Biochemist: The target is a DUF7683 domain-containing protein, or possibly one domain of it: MKYIIEVFEKESELVVFEVNLPEGSDSQLAQIMGWSVPQRGDEGYDLTTSQAAAIEALAGKQFYDSNHVFQLTCNVD

The starting antibody Fv, numbered sequentially along each chain, is: VH: EVQLQQPGPVLVKPGPSVKISCKASGFTFNSKQMHWVKQSHGKSLEWIGLVNLKNGKTYYNQQFKGKATLTVDTSSSTAYMDLNSLTSEDSAVYYCTRYRSSENTFDVWGTGTTVTVSS VL: QIVLTQSPALMAASPGEKVTITCSVSSSIRGWLMHWYQQKSETSPKPWIYGASNLASGVPVRFSGSGSGTSYSLTISSMEAEDAATYYCQQGYDLPFTFGGGTKLEIK

Computed backbone of the complex, before any changes:
Amino acid sequence: MKYIIEVFEKESELVVFEVNLPEGSDSQLAQIMGWSVPQRGDEGYDLTTSQAAAIEALAGKQFYDSNHVFQLTCNVD
Amino acid sequence: EVQLQQPGPVLVKPGPSVKISCKASGFTFNSKQMHWVKQSHGKSLEWIGLVNLKNGKTYYNQQFKGKATLTVDTSSSTAYMDLNSLTSEDSAVYYCTRYRSSENTFDVWGTGTTVTVSS
Amino acid sequence: QIVLTQSPALMAASPGEKVTITCSVSSSIRGWLMHWYQQKSETSPKPWIYGASNLASGVPVRFSGSGSGTSYSLTISSMEAEDAATYYCQQGYDLPFTFGGGTKLEIK
Repeated sequence: MKYIIEVFEKESELVVFEVNLPEGSDSQLAQIMGWSVPQRGDEGYDLTTSQAAAIEALAGKQFYDSNHVFQLTCNVD
Repeated sequence: EVQLQQPGPVLVKPGPSVKISCKASGFTFNSKQMHWVKQSHGKSLEWIGLVNLKNGKTYYNQQFKGKATLTVDTSSSTAYMDLNSLTSEDSAVYYCTRYRSSENTFDVWGTGTTVTVSS
Repeated sequence: QIVLTQSPALMAASPGEKVTITCSVSSSIRGWLMHWYQQKSETSPKPWIYGASNLASGVPVRFSGSGSGTSYSLTISSMEAEDAATYYCQQGYDLPFTFGGGTKLEIK
């Protein structure tokens, strides 16, 4: 499963940049997102501020701000 | 192997429009966006906008709204930029460029099309 | 929009000299969204440094990049004739994407 944070400009809803999460992040993301079932690979989740902060630690990158919209996407590899 | 081929130099008069092609080869359309950049003679690069290669949705730099129109033909792997109402300020080199999501960079640049709007 | 200011606009260096080019940003950005491109005369720009400090494929190790927030730099540890080019910084943090004015680097 490939996990990507898509970052959108609020007005256009266009992806400005992406954050690729490490391989094998399934269990950490399940804990952060509160998932009780495996992901199918077509999901998209809007992130809360606390979820984004936890994912920044997982990704090793700071990406969050109040000027963008953040969505976690699950993609089949 | 990845290439973005653009037409060679174009000399045009003020007023009409020009359509610049950007033909992709050596990759599948797995990138989500094609971007366009203007380079005025000896000057900085200006981002024009982008087109989503899957669905054709566009976003334009405000400075180029109404000036540029971006389209894509997925069957021929070709993106297009139409510049209308040409003036001498439109004289520049125009590039298409592929956005690579893994690095968030413009990794492949087109060959460039020099547009000269004669006085 | 985010303005990038490069310094110097033009410089020359002898073979073996250390070269430093700077890019100042009008507001703080994420450094991993600051990029550098090399452009030689009559050619298209090439990715050179991405995410402030990562060398693009095929870039010689004499090149390095650094910086954070509003201040970024590209350094050549020892100038070579083939390094003569114009270098542009670019931010990918906010739309519209913007570029610096360029630094033309010449060989003495």

Structural biologist: All structures and binding changes here are computed predictions, not measurements.

Biochemist: What does heavy Q33I + light W32A do?

Structural biologist: It is predicted to weaken binding. Heavy Q33 in CDR-H1 hydrogen-bonds to the backbone of target V15. Light W32 in CDR-L1 lies against target F17, V19, K61 and F63 and bonds to the Q62 backbone. Isoleucine has no polar group and alanine little bulk, so either could be responsible, but the variant cannot be placed reliably.

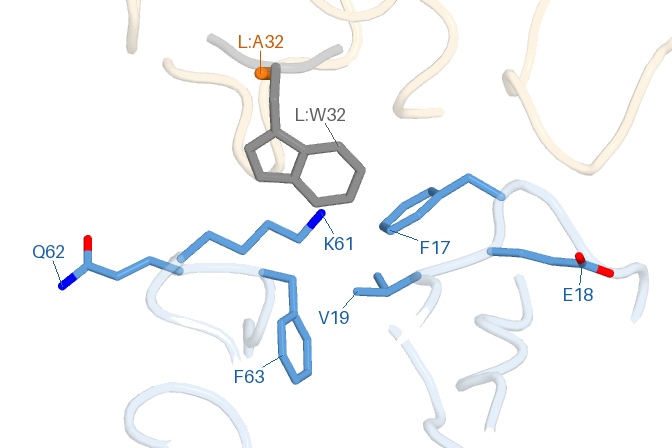
Light W32A, with the old side chain in gray, the new in orange and target residues including F17, V19 and F63 in blue. Only one of the repeated predictions is pictured each time, with dashes for its possible hydrogen bonds; the text follows the consensus of the predictions, so the two can differ.

Biochemist: And light R30P + W32Y?

Structural biologist: That scores below the starting design. Light R30 hydrogen-bonds to the backbone of target Q62 and Y64, whereas proline, with no donor, makes no lasting contact. Light Y32 still meets target F17, V19 and K61, but lacks the F63 contact and Q62 bond. This pair alone cannot tell us which substitution costs more.

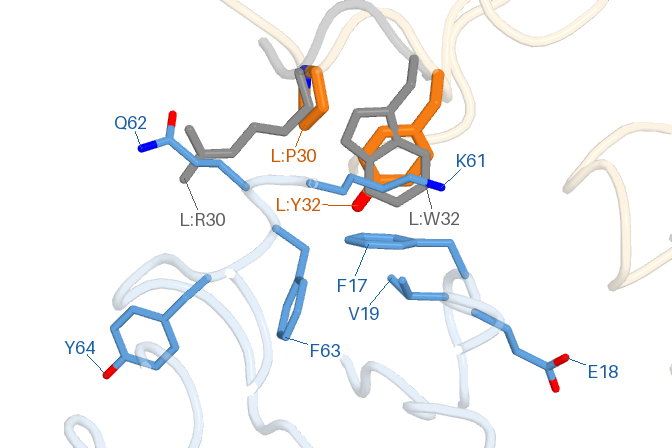
Light R30P + W32Y beside target F17, V19 and K61 through Y64.

Biochemist: What about light Y93H, in CDR-L3?

Structural biologist: Computed binding goes down. The tyrosine rests against target F17 and H68, hydrogen-bonds to D65 and uses its backbone to bond to H68. Histidine only grazes target V16, F17 and H68, and light L95 loses touch with target E9. The smaller ring probably cannot span the distance from F17 to D65.

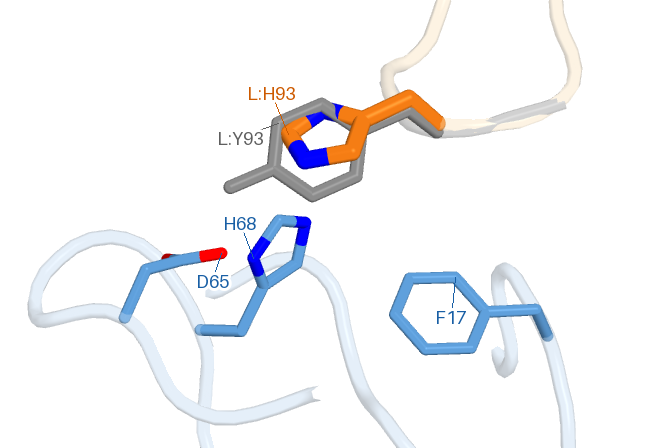
Light Y93H with target F17, D65 and H68.

Biochemist: How does light W32K fare?

Structural biologist: It underperforms badly in silico, with no trustworthy bound arrangement. Lysine likely fails because it replaces a broad ring with a flexible, charged chain on a largely hydrophobic patch, next to the target's own positive K61.

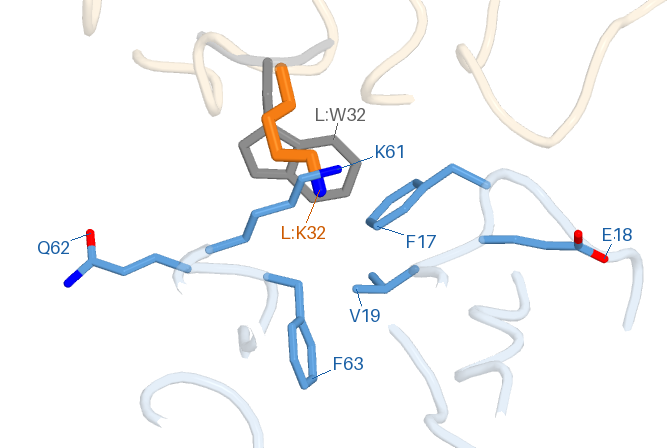
Light W32K laid onto the earlier pose, near target F17, V19, K61 and F63.

Biochemist: And light D94E?

Structural biologist: It scores level with the starting design, so aspartate stays. The hydrogen bond from light D94 to target H68 gives way to glancing contacts with V16, N67 and H68. Apparently that bond contributes little.

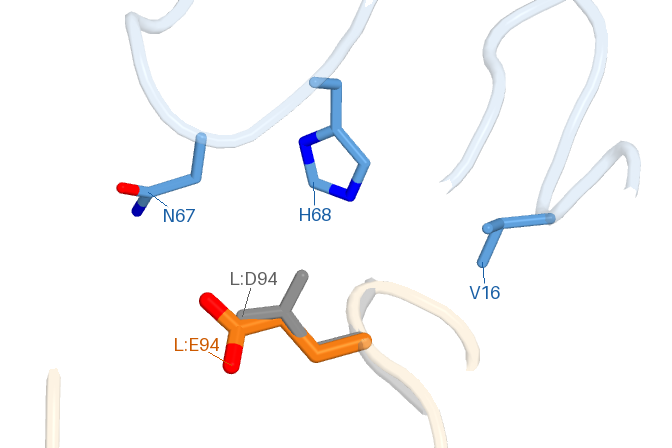
Light D94E with target V16, N67 and H68.

Biochemist: What happens with light W32Y alone?

Structural biologist: It is predicted to strengthen binding and becomes the working design. Tyrosine keeps the contacts with target F17, V19 and K61 and the bond to the Q62 backbone. Its F63 contact goes, as does the salt bridge from heavy K32 to target E6, so the contacts do not explain the gain. The result does point to proline as the liability in light R30P + W32Y.

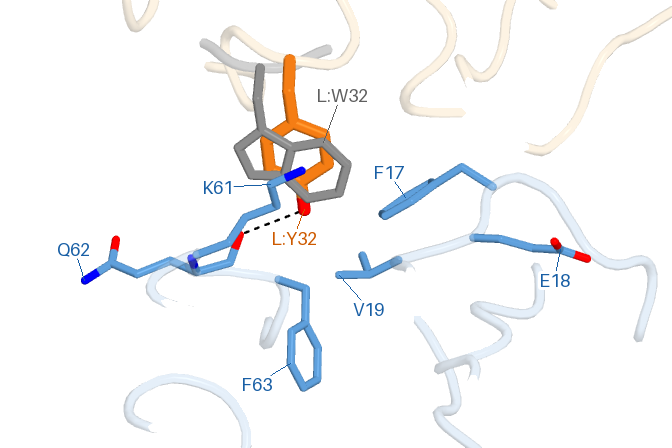
Light W32Y against target F17, V19, K61, Q62 and F63.

Biochemist: From there, what does light Y32L do?

Structural biologist: It scores below the working design. Leucine touches target F63 but gives up F17, V19, K61 and the Q62 bond. Hydrophobicity alone seems insufficient here, since tryptophan and tyrosine both offer a flat ring and a hydrogen-bond donor.

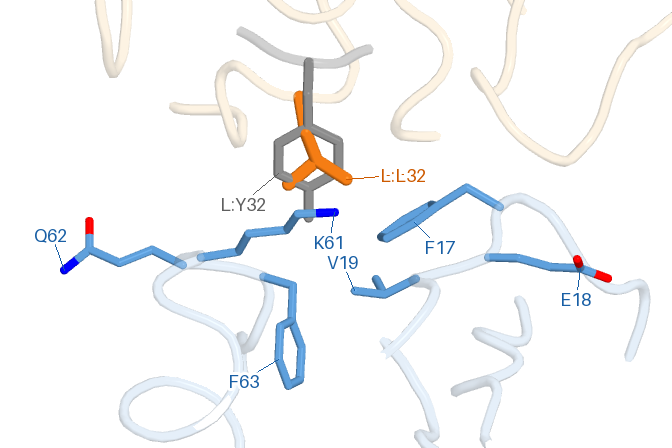
Light Y32L near target F17, V19, K61, Q62 and F63.

Biochemist: How about heavy Q33W + light Y32D?

Structural biologist: Computed binding falls sharply, and the complex is too uncertain to read contacts from. Heavy Q33 only brushes target V15 in the working design, and tryptophan might crowd that spot. Aspartate removes the light-chain ring and brings charge toward target F17 and V19. The two effects cannot be separated.

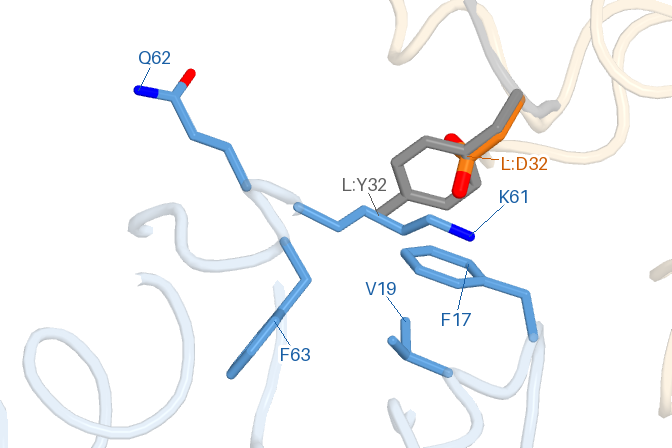
Light Y32D laid onto the earlier pose, near target F17, V19, K61 and F63.

Biochemist: And light L33V + Y93L?

Structural biologist: The pair is predicted to weaken binding greatly, and no dependable pose emerges. Both original residues lean on target F17. Valine has less reach, while leucine lacks the hydroxyl that bonds to target D65. Loosening the hold on F17 from both positions is a plausible cause.

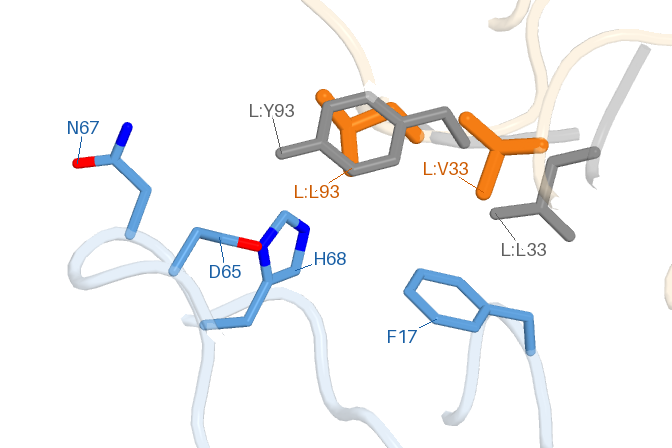
Light L33V + Y93L with target F17, D65, N67 and H68.

Biochemist: What do the predictions say about light G92D + Y93K?

Structural biologist: It scores far below the working design, again without a credible placement. Light G92 sits just within reach of target V16 and F17, a hydrophobic setting that may suit aspartate poorly. Lysine could in principle pair with target D65, but sacrifices the ring against F17 and H68. Either substitution could be to blame.

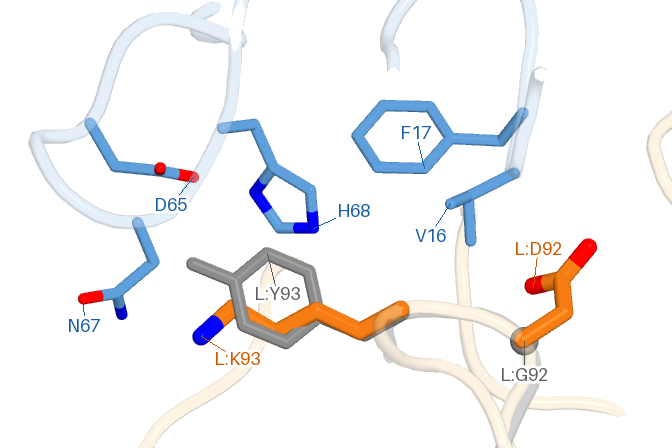
Light G92D + Y93K laid onto the earlier pose, near target V16, F17, D65 and H68.

Biochemist: What about heavy L50R, in CDR-H2?

Structural biologist: It underperforms in silico. Arginine exchanges leucine's nonpolar contact with target L14 for a hydrogen bond to the V15 backbone. Elsewhere, heavy Y99 loses its bond to the target V16 backbone and heavy N104 leaves F17. Light R30 switches its backbone bond from target Y64 to Q62, and light Y32 gains F63. The new contacts apparently fail to repay the disruption.

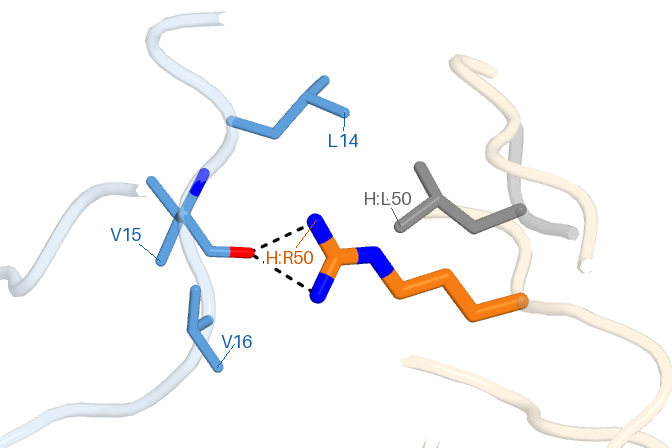
Heavy L50R beside target L14, V15 and V16.

Biochemist: How does heavy L50M + light R30Y compare?

Structural biologist: Computed binding goes up, and both substitutions enter the working design. Methionine preserves the nonpolar contact with target L14. Light Y30 drops arginine's bond to the target Y64 backbone, but lies against F17, Q62 and F63 and hydrogen-bonds to D65. Light Y93 also gains a bond to target N67, and heavy Q33 settles against L14 and V15, though heavy Y59 leaves L14. The new ring is an appealing explanation, but neither substitution appears alone.

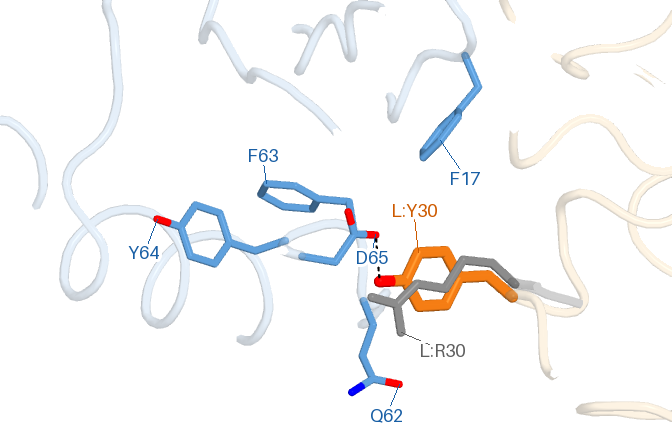
Light R30Y with target F17, Q62, F63, Y64 and D65.

Biochemist: And heavy N52S + N55Q?

Structural biologist: This outperforms the working design in silico and replaces it. Heavy 52 only skims target L14 either way. Heavy N55 has no consistent contact, whereas the longer glutamine hydrogen-bonds to the backbone of target E13 and V15 and nestles against L14 and V15. Heavy K54 gains a salt bridge to target E6, heavy K57 meets L14, and heavy Y59 gains S12 while losing E9. Heavy Q33 gives up its packing with target L14 and V15. Glutamine's reach may drive the gain, though serine could help the loop settle.

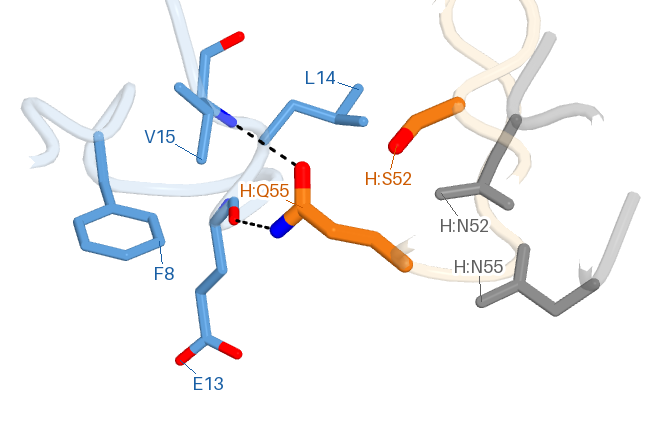
Heavy N52S + N55Q, with the old binder laid onto the new pose, near target F8, E13, L14 and V15.

Biochemist: What does heavy N104P + light Y93G do?

Structural biologist: It is predicted to weaken binding substantially. Proline in CDR-H3 still touches target F17 but loses asparagine's bond to the E18 backbone. Glycine keeps only the backbone bond to target H68, shedding the ring contacts and the bonds to D65 and N67. The pose shifts, making new contacts around target E11, S12 and L14 while breaking the heavy K54 salt bridge and the bonds from heavy Q33 to target V15 and heavy Q55 to target E13. Both substitutions may remove anchors.

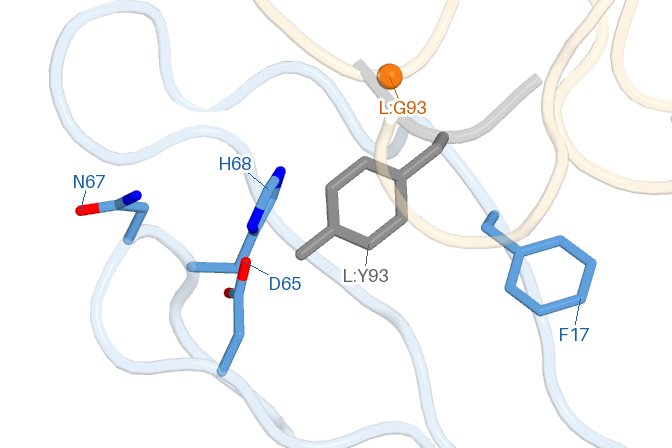
Light Y93G with target F17, D65, N67 and H68.

Biochemist: How about light Y30M + F97Y?

Structural biologist: That scores far below the working design. Methionine still covers target F17, Q62 and F63 but cannot supply the bond to D65. Light Y97 keeps phenylalanine's contact with target V16 and adds a bond to its backbone, and light L95 gains L14. However, the bonds from heavy Q33 to target V15 and light Y93 to target N67 disappear. Losing one hydroxyl or accommodating the other could account for the drop.

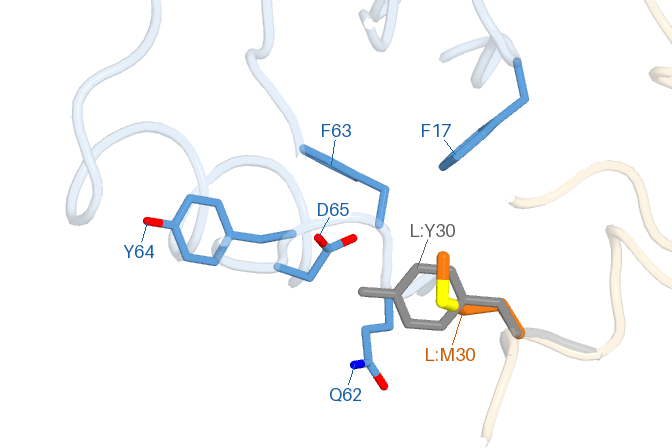
Light Y30M with target F17, Q62, F63, Y64 and D65.

Biochemist: And heavy R100N + light G92S?

Structural biologist: Computed binding is essentially unchanged, and neither substitution is kept. Heavy 100 has no persistent target contact with either side chain, and serine, like glycine, only brushes target V16 and F17. These peripheral positions seem to tolerate this pair.

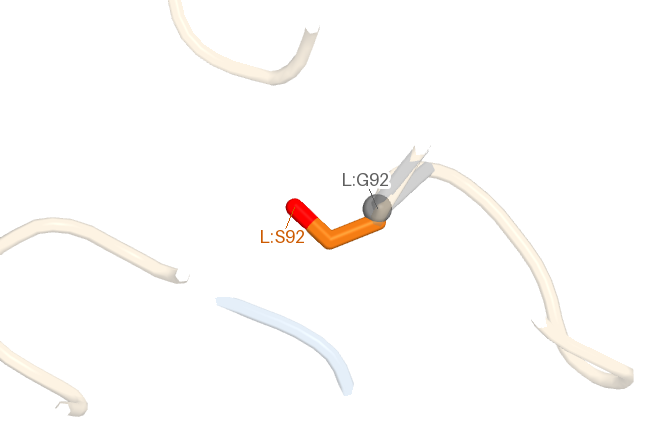
Light G92S, with no target residue close enough to be drawn.

Biochemist: Which design comes out best overall?

Structural biologist: The one carrying heavy L50M + N52S + N55Q and light R30Y + W32Y. It scores far above the start, with a confidently predicted interface.

Its sequence is: VH: EVQLQQPGPVLVKPGPSVKISCKASGFTFNSKQMHWVKQSHGKSLEWIGMVSLKQGKTYYNQQFKGKATLTVDTSSSTAYMDLNSLTSEDSAVYYCTRYRSSENTFDVWGTGTTVTVSS VL: QIVLTQSPALMAASPGEKVTITCSVSSSIYGYLMHWYQQKSETSPKPWIYGASNLASGVPVRFSGSGSGTSYSLTISSMEAEDAATYYCQQGYDLPFTFGGGTKLEIK

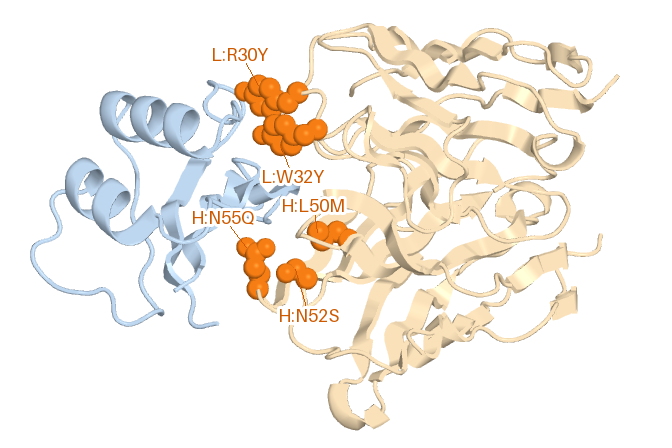
The final complex, with the target pale blue, the binder pale orange and side chains that differ from the start as orange spheres.

Biochemist: So what does this target want from a binder?

Structural biologist: The predictions favor aromatic rings around target F17, with polar groups reaching the neighboring loop. That means tyrosine at light 30 for target F63 and D65, at light 32 for V19, K61 and the Q62 backbone, and at light 93 for D65, N67 and H68. Nonpolar light L33 adds to the cover on target F17, while light L95 and F97 shield V16.

On the heavy chain, they favor a nonpolar residue such as methionine at 50 against target L14, and hydrogen-bonding side chains along the target's exposed backbone: heavy Q55 to E13 and V15, heavy Q33 to V15, heavy Y99 to V16 and heavy N104 to E18. Heavy K54 supplies a positive charge opposite target E6.

They disfavor charged or nonaromatic residues at light 32, replacing light Y93, proline at light 30 and arginine at heavy 50, though several of those replacements appear only in pairs. An added hydrogen bond is not enough in these predictions when it comes with the loss of established packing or neighboring bonds.